The target is a restriction endonuclease.

Target sequence: MKAGHLTLAKVDAMTGTEFEDLVASLCRRDGCTQVRRVGGANDNRADVVGRLPDGRSLVIQCKRYAPTSTIAIRELRDLLGAKVHFAADLAVLVTTTRFSSPSERFALEHGILAVHRDHLGL

Starting nanobody, numbered sequentially along the chain: QVQLVESGGGLVRTGGSLRLSCAASGSGSSIYHAKWYRQAPGLQREWIATIFSSGSVDYASSVEGRFTGSRENEETVYLYLNNLEPEDTAVYYCEVTILRSFRTYWGQGTQVTVSS

The two are predicted to dock like this:
Amino acid sequence: MKAGHLTLAKVDAMTGTEFEDLVASLCRRDGCTQVRRVGGANDNRADVVGRLPDGRSLVIQCKRYAPTSTIAIRELRDLLGAKVHFAADLAVLVTTTRFSSPSERFALEHGILAVHRDHLGL
Amino acid sequence: QVQLVESGGGLVRTGGSLRLSCAASGSGSSIYHAKWYRQAPGLQREWIATIFSSGSVDYASSVEGRFTGSRENEETVYLYLNNLEPEDTAVYYCEVTILRSFRTYWGQGTQVTVSS
């Protein structure tokens, strides 16, 4: 995949699988190791796992939604379950839409980072 | 490497105001979220405000209505302290999480002293 000049409009047009692949590649670019897609029919509710350069393990869920949508708190609760399942130090939800204030508070209280795709450093 | 610089503390009279700032510098130093804490002598550290990546701010009930948190830009957050009381005397700390590393950094603290 050619890495340069991927526009945010192209990110918003990706399939879910393409978005997951992008997120995994960005993790590797930023120095994460042991990065792998966690796919298939299972109940782990994570899309990507890896290890940050500082040694912390992480799980990532990717949600590509319409810009007018808002991430519901239940999706963060699902990700918290994945964090526990993988015994991860950190959980990240990467999305193309926004978070409500209650969702941001929940995320912060539970070691979850709620990241809009604008902040991926494309 | 990320450096945090806290500033804005000092001595003020009851009813006075101060603006505290917390600035991150260095490569890749965009602040994801920031928290403000304070610690008075002999007491436990108290959370007082969280400034989220969206710019939304949550406050502890002890300071709500008197303190205002804000983001200046991707690298700097403020805490405005208004209507200060002697009970607000403490060392104020910022804790920031940096966006691309997800690492958390603490400042060294800035002293706020409110005299009667």
């Amino acid at each position: 995949m050619k890495a340069g000049h991927l526009t945010l409009a192209k990110v918003d047009a990706m399939t879910g699988t393409e978005f997951e692949d992008l997120v995994a590649s960005l993790c590797r670019r930023d120095g994460c190791t042991q990065v792998r897609r966690v796919g298939g029919a299972n109940d782990n509710r994570a899309d990507v796992v890896g290890r940050l350069p500082d040694g912390r393990s992480l799980v990532i869920q990717c949600k590509r939604y319409a810009p007018t949508s808002t991430i519901a708190i239940r999706e963060l609760r699902d990700l918290l379950g994945a964090k526990v399942h993988f015994a991860a130090d950190l959980a990240v939800l990467v999305t193309t839409t926004r978070f409500s204030s209650p969702s941001e508070r929940f995320a912060l209280e539970h070691g979850i980072l709620a990241v809009h795709r604008d902040h991926l450093g494309l | 490497q990320v450096q945090l610089v806290e500033s804005g503390g000092g001595l003020v009279r009851t009813g006075g105001s101060l603006r505290l700032s917390c600035a991150a510098s260095g490569s890749g130093s965009s602040i994801y979220h920031a928290k403000w804490y304070r610690q008075a002598p002999g007491l436990q550290r108290e959370w007082i405000a969280t400034i989220f990546s969206s710019g939304s701010v949550d406050y502890a009930s002890s300071v709500e209505g008197r303190f205002t948190g804000s983001r200046e830009n991707e690298e700097t957050v403020y805490l405005y302290l208004n209507n200060l009381e002697p009970e607000d005397t403490a060392v104020y700390y910022c804790e920031v999480t940096i966006l691309r590393s997800f690492r958390t950094y603490w400042g060294q603290g800035t002293q706020v002293t409110v005299s009667s």

All structures and outcomes here are computed predictions, and none has been tested by experiment.

## Step 1: Arg100Tyr

In the binder's CDR3, Arg100 forms a salt bridge with the target's Asp30 but lies near the like-charged Arg29. How does Arg100Tyr fare?

It outperforms the starting design in silico and becomes the baseline. The binder shifts, and Tyr100 rests against the target's Leu26, Cys27, Asp30 and Leu120, with hydrogen bonds involving its own backbone and that of Leu120. Covering this largely nonpolar patch and removing the repulsion probably outweigh the lost salt bridge.

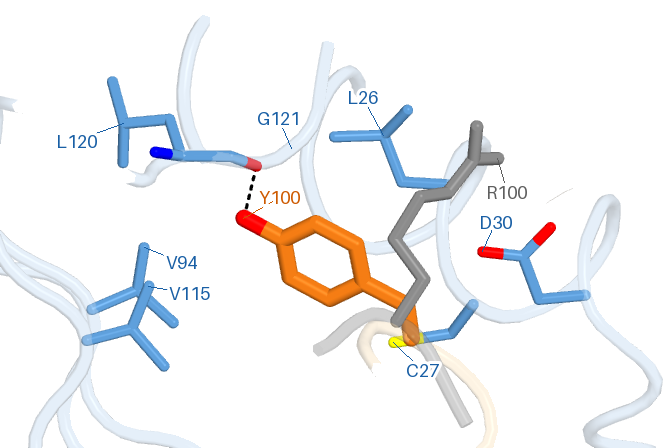
Arg100Tyr near the target's Leu26, Cys27, Asp30 and Leu120, with the old binder overlaid on the new pose (old side chain gray, new orange, target residues blue). In every panel, a dashed line is a polar contact in that particular model; the description keeps to bonds found in a majority of the models.

## Step 2: Ser54Arg

The binder's Ser54, in CDR2, hydrogen-bonds to the target's Glu104 and, through its backbone, to His116. What does Ser54Arg do?

The variant falls far behind in the prediction, so serine stays. No reliable pose emerges, leaving the cause uncertain. Arginine could in principle pair with glutamate, but it may be too bulky here.

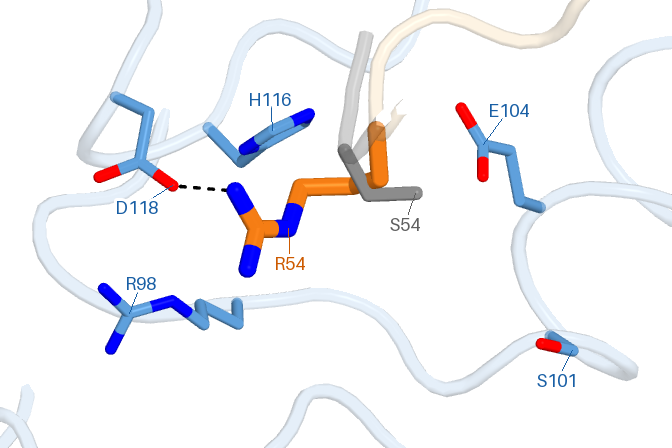
Ser54Arg with the target's Ser101, Glu104 and His116.

## Step 3: Ser30Asp

Ser30, in the binder's CDR1, only grazes the target's Gly121. Does Ser30Asp matter?

It underperforms the baseline badly in silico and is dropped. The binder can no longer be placed with confidence, and so faint an original contact does not explain why.

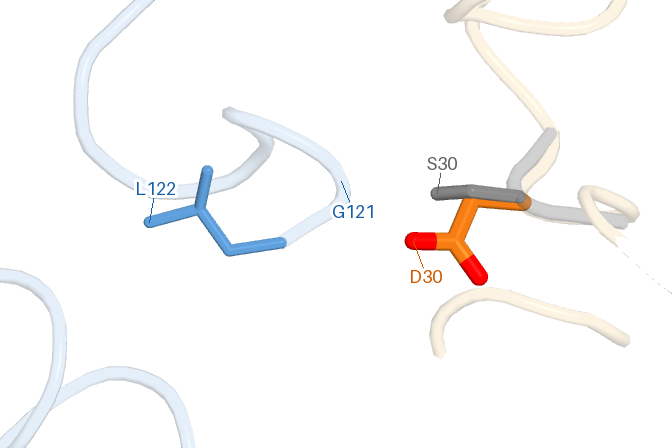
Ser30Asp overlaid on the earlier pose, beside the target's Gly121 and Leu122.

## Step 4: Gly28Pro

Also in CDR1, the binder's Gly28 brushes the target's Arg29 and Asp30. What follows from Gly28Pro?

The change is expected to enhance affinity and is kept. Pro28 sits against Asp30, and the binder's Phe102 regains a backbone hydrogen bond to the target's Arg56. Proline offers more surface than glycine and restricts the backbone, which may steady the loop.

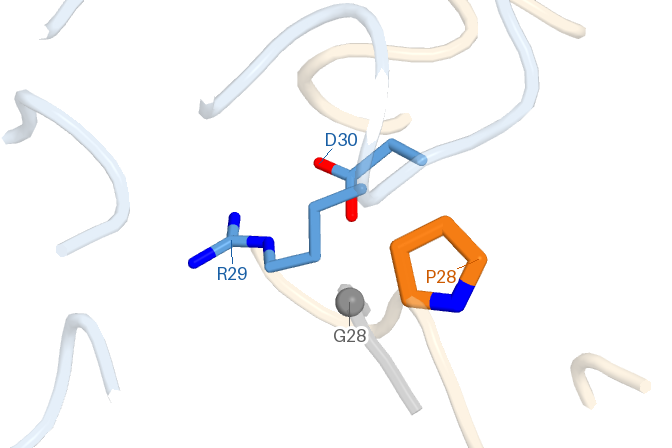
Gly28Pro beside the target's Arg29 and Asp30.

## Step 5: Tyr32His

The binder's Tyr32, in CDR1, lies along the target's strand residues Leu113, Ala114 and Val115 and hydrogen-bonds to the Ala114 backbone. How does Tyr32His compare?

It comes out far ahead in the prediction, giving a new baseline. His32 keeps the hydrogen bond and the contacts with Leu113 and Ala114. Nearby, the binder's His33 reaches the target's Leu108, Leu99 reaches His119, and Tyr100 trades Leu120 for Val115. The smaller ring may let its neighbors settle more closely.

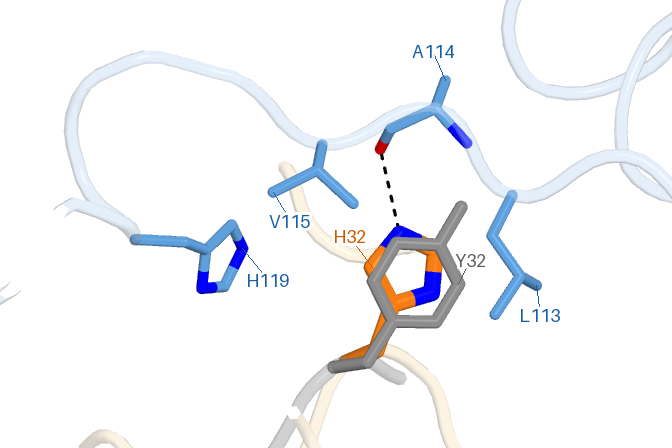
Tyr32His with the target's Leu113, Ala114 and Val115.

## Step 6: Tyr100Asn

The binder's Tyr100 now covers the target's Leu26, Cys27, Asp30 and Val115, with hydrogen bonds to Asp30 and the His119 backbone. What is the effect of Tyr100Asn?

Predicted affinity drops sharply, and tyrosine is retained. The pose moves, and Asn100 touches only Asp30. A short polar side chain apparently cannot cover the nonpolar surface as a ring does.

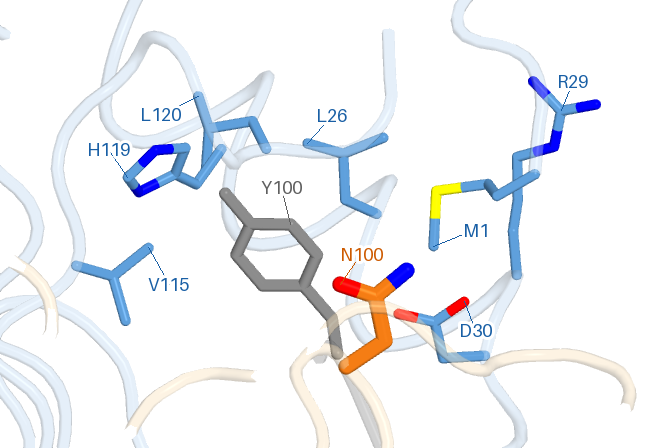
Tyr100Asn near the target's Leu26, Asp30 and Val115.

## Step 7: Phe102Ile

Phe102, in the binder's CDR3, nestles among the target's Cys27, Cys32, Leu52, Leu58, Leu90, Val92 and Leu113. What happens with Phe102Ile?

The variant underperforms by a wide margin in silico and is set aside. Ile102 makes a backbone hydrogen bond to Arg56, but within the pocket it reaches only Leu52, Leu90 and Leu113. Isoleucine is hydrophobic too, so the likely problem is its shorter reach and different shape.

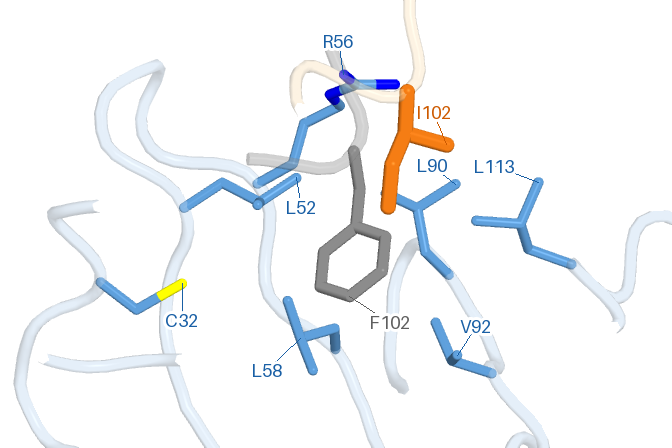
Phe102Ile among the target's Leu52, Leu58, Leu90, Val92 and Leu113.

## Step 8: Ser101Glu

Next door, the binder's Ser101 touches the target's Asp30 and Pro53. Where does Ser101Glu leave the design?

It ends up far behind in the prediction, and the baseline stands. Glu101 exchanges those contacts for a backbone hydrogen bond to the target's Arg56, while the binder's Pro28 and Tyr100 lose contacts as well. A longer, negative side chain near Asp30 plausibly pushes the loop out of place.

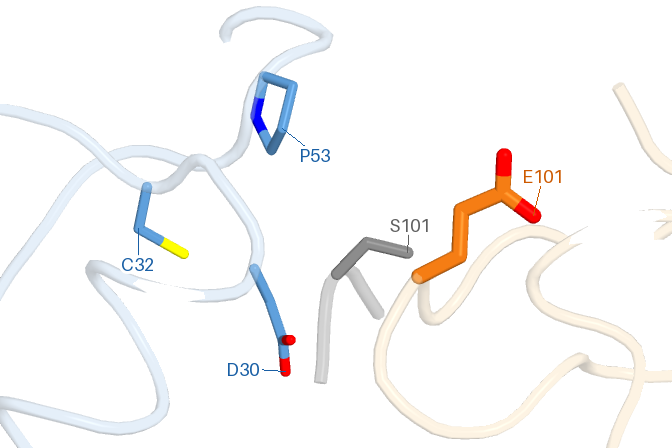
Ser101Glu with the target's Asp30, Cys32 and Pro53.

## Step 9: Thr50Leu

Thr50, in the binder's CDR2, makes only glancing contact with the target's Leu108. Does Thr50Leu make a difference?

The two designs are about level in silico, so threonine remains. Leu50 does rest against Leu108, but the binder's His33 and Phe52 already contact that residue, so further cover may add little.

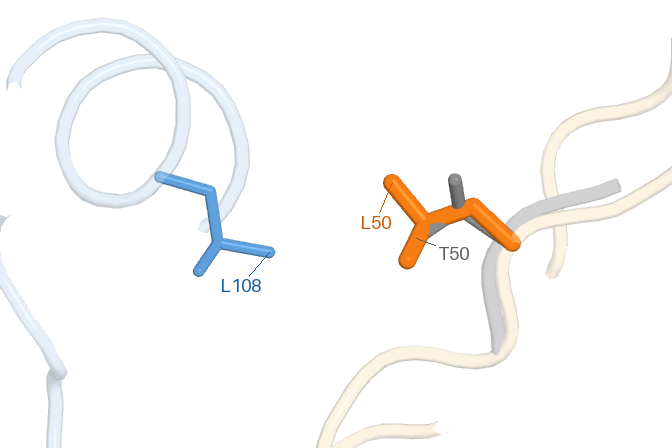
Thr50Leu beside the target's Leu108.

## Step 10: Ile31Arg

The binder's Ile31, in CDR1, scarcely meets the target's His119. What comes of Ile31Arg?

This change is expected to reduce affinity greatly and is not kept. Arg31 finds no stable partner on the target, the pose shifts, and the binder's Pro28, Ser54 and Leu99 lose contacts. Isoleucine may support the loop's shape, a role that target contacts alone would not reveal.

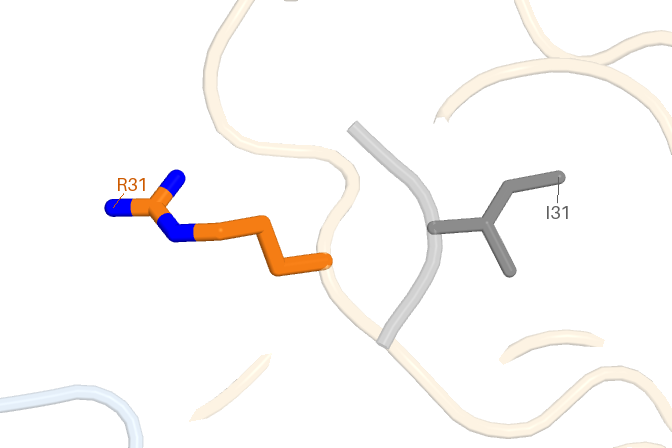
Ile31Arg with the old binder overlaid on the new pose and no target residue near enough to draw.

## Step 11: Asp58Arg

Asp58, in the binder's CDR2, forms a salt bridge with the target's Arg105. How does the charge reversal Asp58Arg play out?

Predicted affinity is essentially unchanged, and aspartate stays. Arg58 lies against Arg105 despite their like charges, and the binder's Ser56 switches its hydrogen bond from the target's Ser101 to Glu104. The salt bridge seems to contribute little, or else the new contacts compensate.

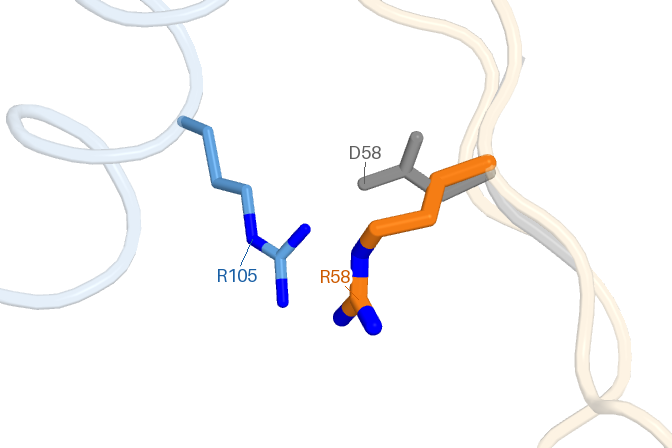
Asp58Arg beside the target's Arg105.

## Step 12: Tyr100Trp

The binder's Tyr100 still lies on the target's Leu26, Cys27, Asp30 and Val115. How does the larger ring of Tyr100Trp compare?

It comes out about even in the prediction and is not adopted. Trp100 extends to the target's Val94 and Leu120 but lacks the hydrogen bond to the His119 backbone, and the binder's Phe102 loses touch with Cys32. Gains and losses may cancel, and either aromatic ring appears to suit the patch.

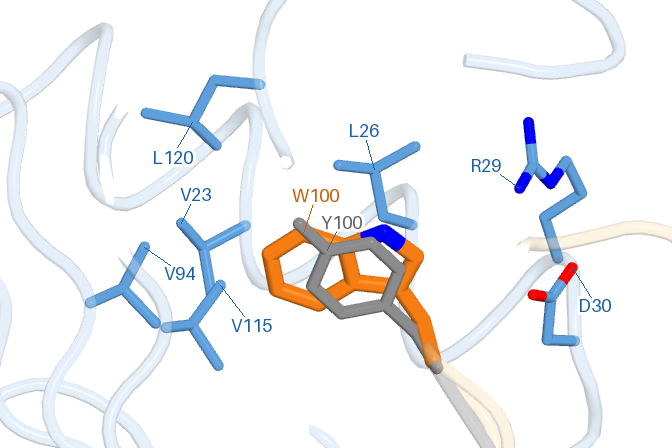
Tyr100Trp near the target's Leu26, Asp30, Val94, Val115 and Leu120.

## Step 13: Ser54Phe

The binder's Ser54 now hydrogen-bonds to the target's Glu104 through both side chain and backbone. What does Ser54Phe bring?

The variant underperforms in silico, leaving the baseline as it is. Phe54 leans on the target's Ser101 and Glu104 but makes neither hydrogen bond. Together with the arginine result, this suggests that the site prefers a small polar residue.

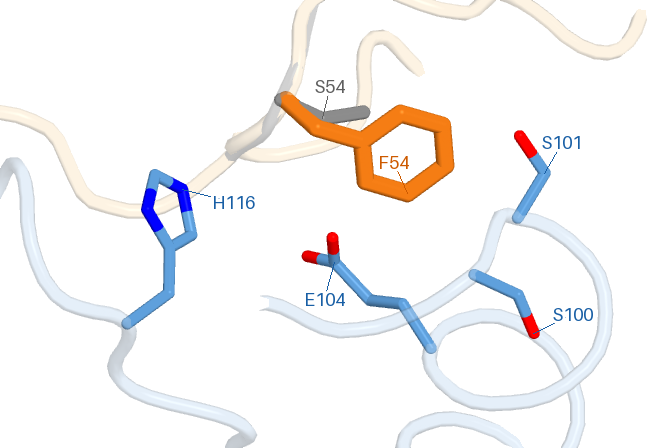
Ser54Phe with the target's Ser101, Glu104 and His116.

## Step 14: Phe102Pro

The binder's Phe102 occupies the hydrophobic pocket around the target's Leu52, Leu58 and Val92. How does Phe102Pro fare?

A large loss of affinity is predicted, so phenylalanine stays. Like isoleucine, Pro102 touches Leu52, Leu90 and Leu113 and hydrogen-bonds through its backbone to Arg56, but misses Cys27, Cys32, Leu58 and Val92. Both results point to an underfilled pocket.

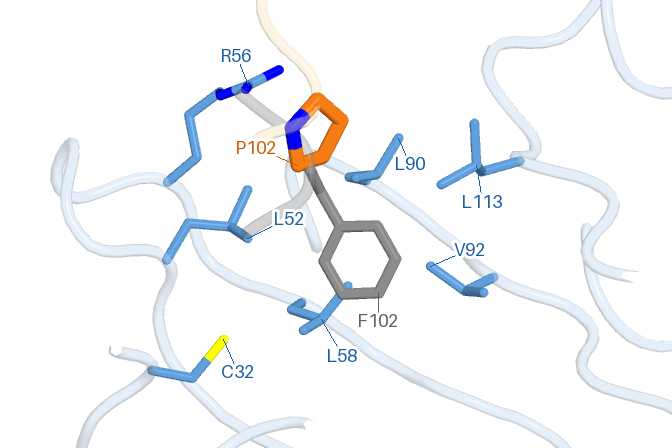
Phe102Pro among the target's Leu52, Leu58, Leu90, Val92 and Leu113.

## Step 15: Phe52Trp

Phe52, in the binder's CDR2, lies against a target helix at Glu104, Arg105 and Leu108. What does Phe52Trp do?

It comes out behind in the prediction and is discarded. Trp52 touches the same residues, but the binder's Leu99 and Tyr100 lose their hold on the target's His119, and Tyr100 leaves Val115. The bulkier ring may nudge the binder at the expense of CDR3.

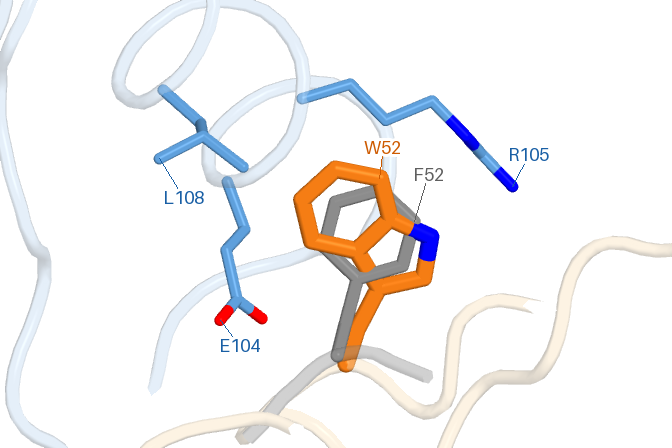
Phe52Trp against the target's Glu104, Arg105 and Leu108.

## Step 16: Arg103Met

Arg103, in the binder's CDR3, contacts the target's Pro53 and Asp54. What is the result of Arg103Met?

It outperforms the baseline in silico and is kept. Met103 preserves both contacts and adds the target's Leu52. Arginine made no salt bridge with Asp54, so a flexible nonpolar side chain probably makes better use of the pocket's rim.

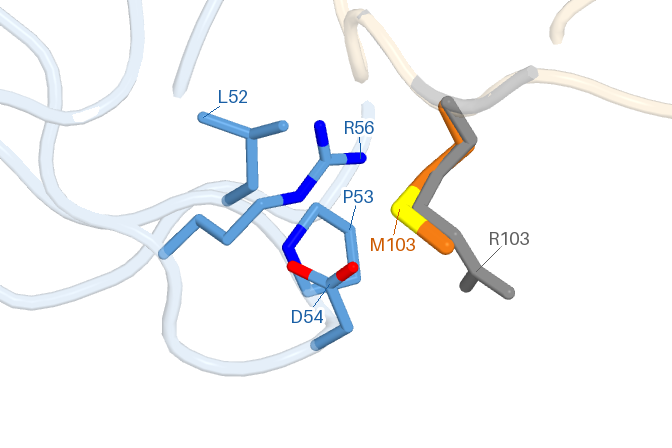
Arg103Met with the target's Leu52, Pro53 and Asp54.

## What the target wants

The best design combines Gly28Pro+Tyr32His+Arg100Tyr+Arg103Met and comes out far ahead of the start, with a confidently predicted interface.

Final sequence: QVQLVESGGGLVRTGGSLRLSCAASGSPSSIHHAKWYRQAPGLQREWIATIFSSGSVDYASSVEGRFTGSRENEETVYLYLNNLEPEDTAVYYCEVTILYSFMTYWGQGTQVTVSS

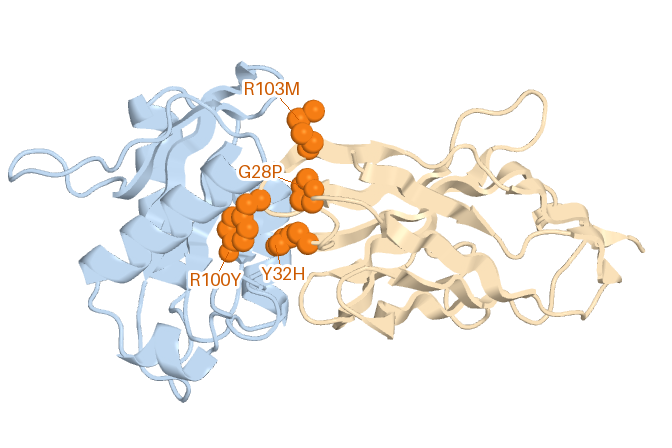
The final complex, with the target pale blue, the binder pale orange and the changed side chains as orange spheres.

The predictions favor a binder whose CDR3 covers the target's nonpolar surface. That means phenylalanine at binder position 102 to fill the pocket around the target's Leu52, Leu58 and Val92, tyrosine or tryptophan at 100 over Leu26 and Cys27, a small serine at 101 and methionine at 103.

In CDR1, they favor proline at 28 against the target's Asp30 and histidine at 32, hydrogen-bonded to the Ala114 backbone. In CDR2, they favor phenylalanine at 52 on the target's helix and serine at 54 to hydrogen-bond with Glu104. Binder positions 50 and 58 tolerate the replacements tried, without gain.

The predictions disfavor smaller side chains at 100 or 102, extra bulk at 52 or 54, and the charges tried at 30, 31 and 101. Even a binder residue that hardly touches the target can be costly to change.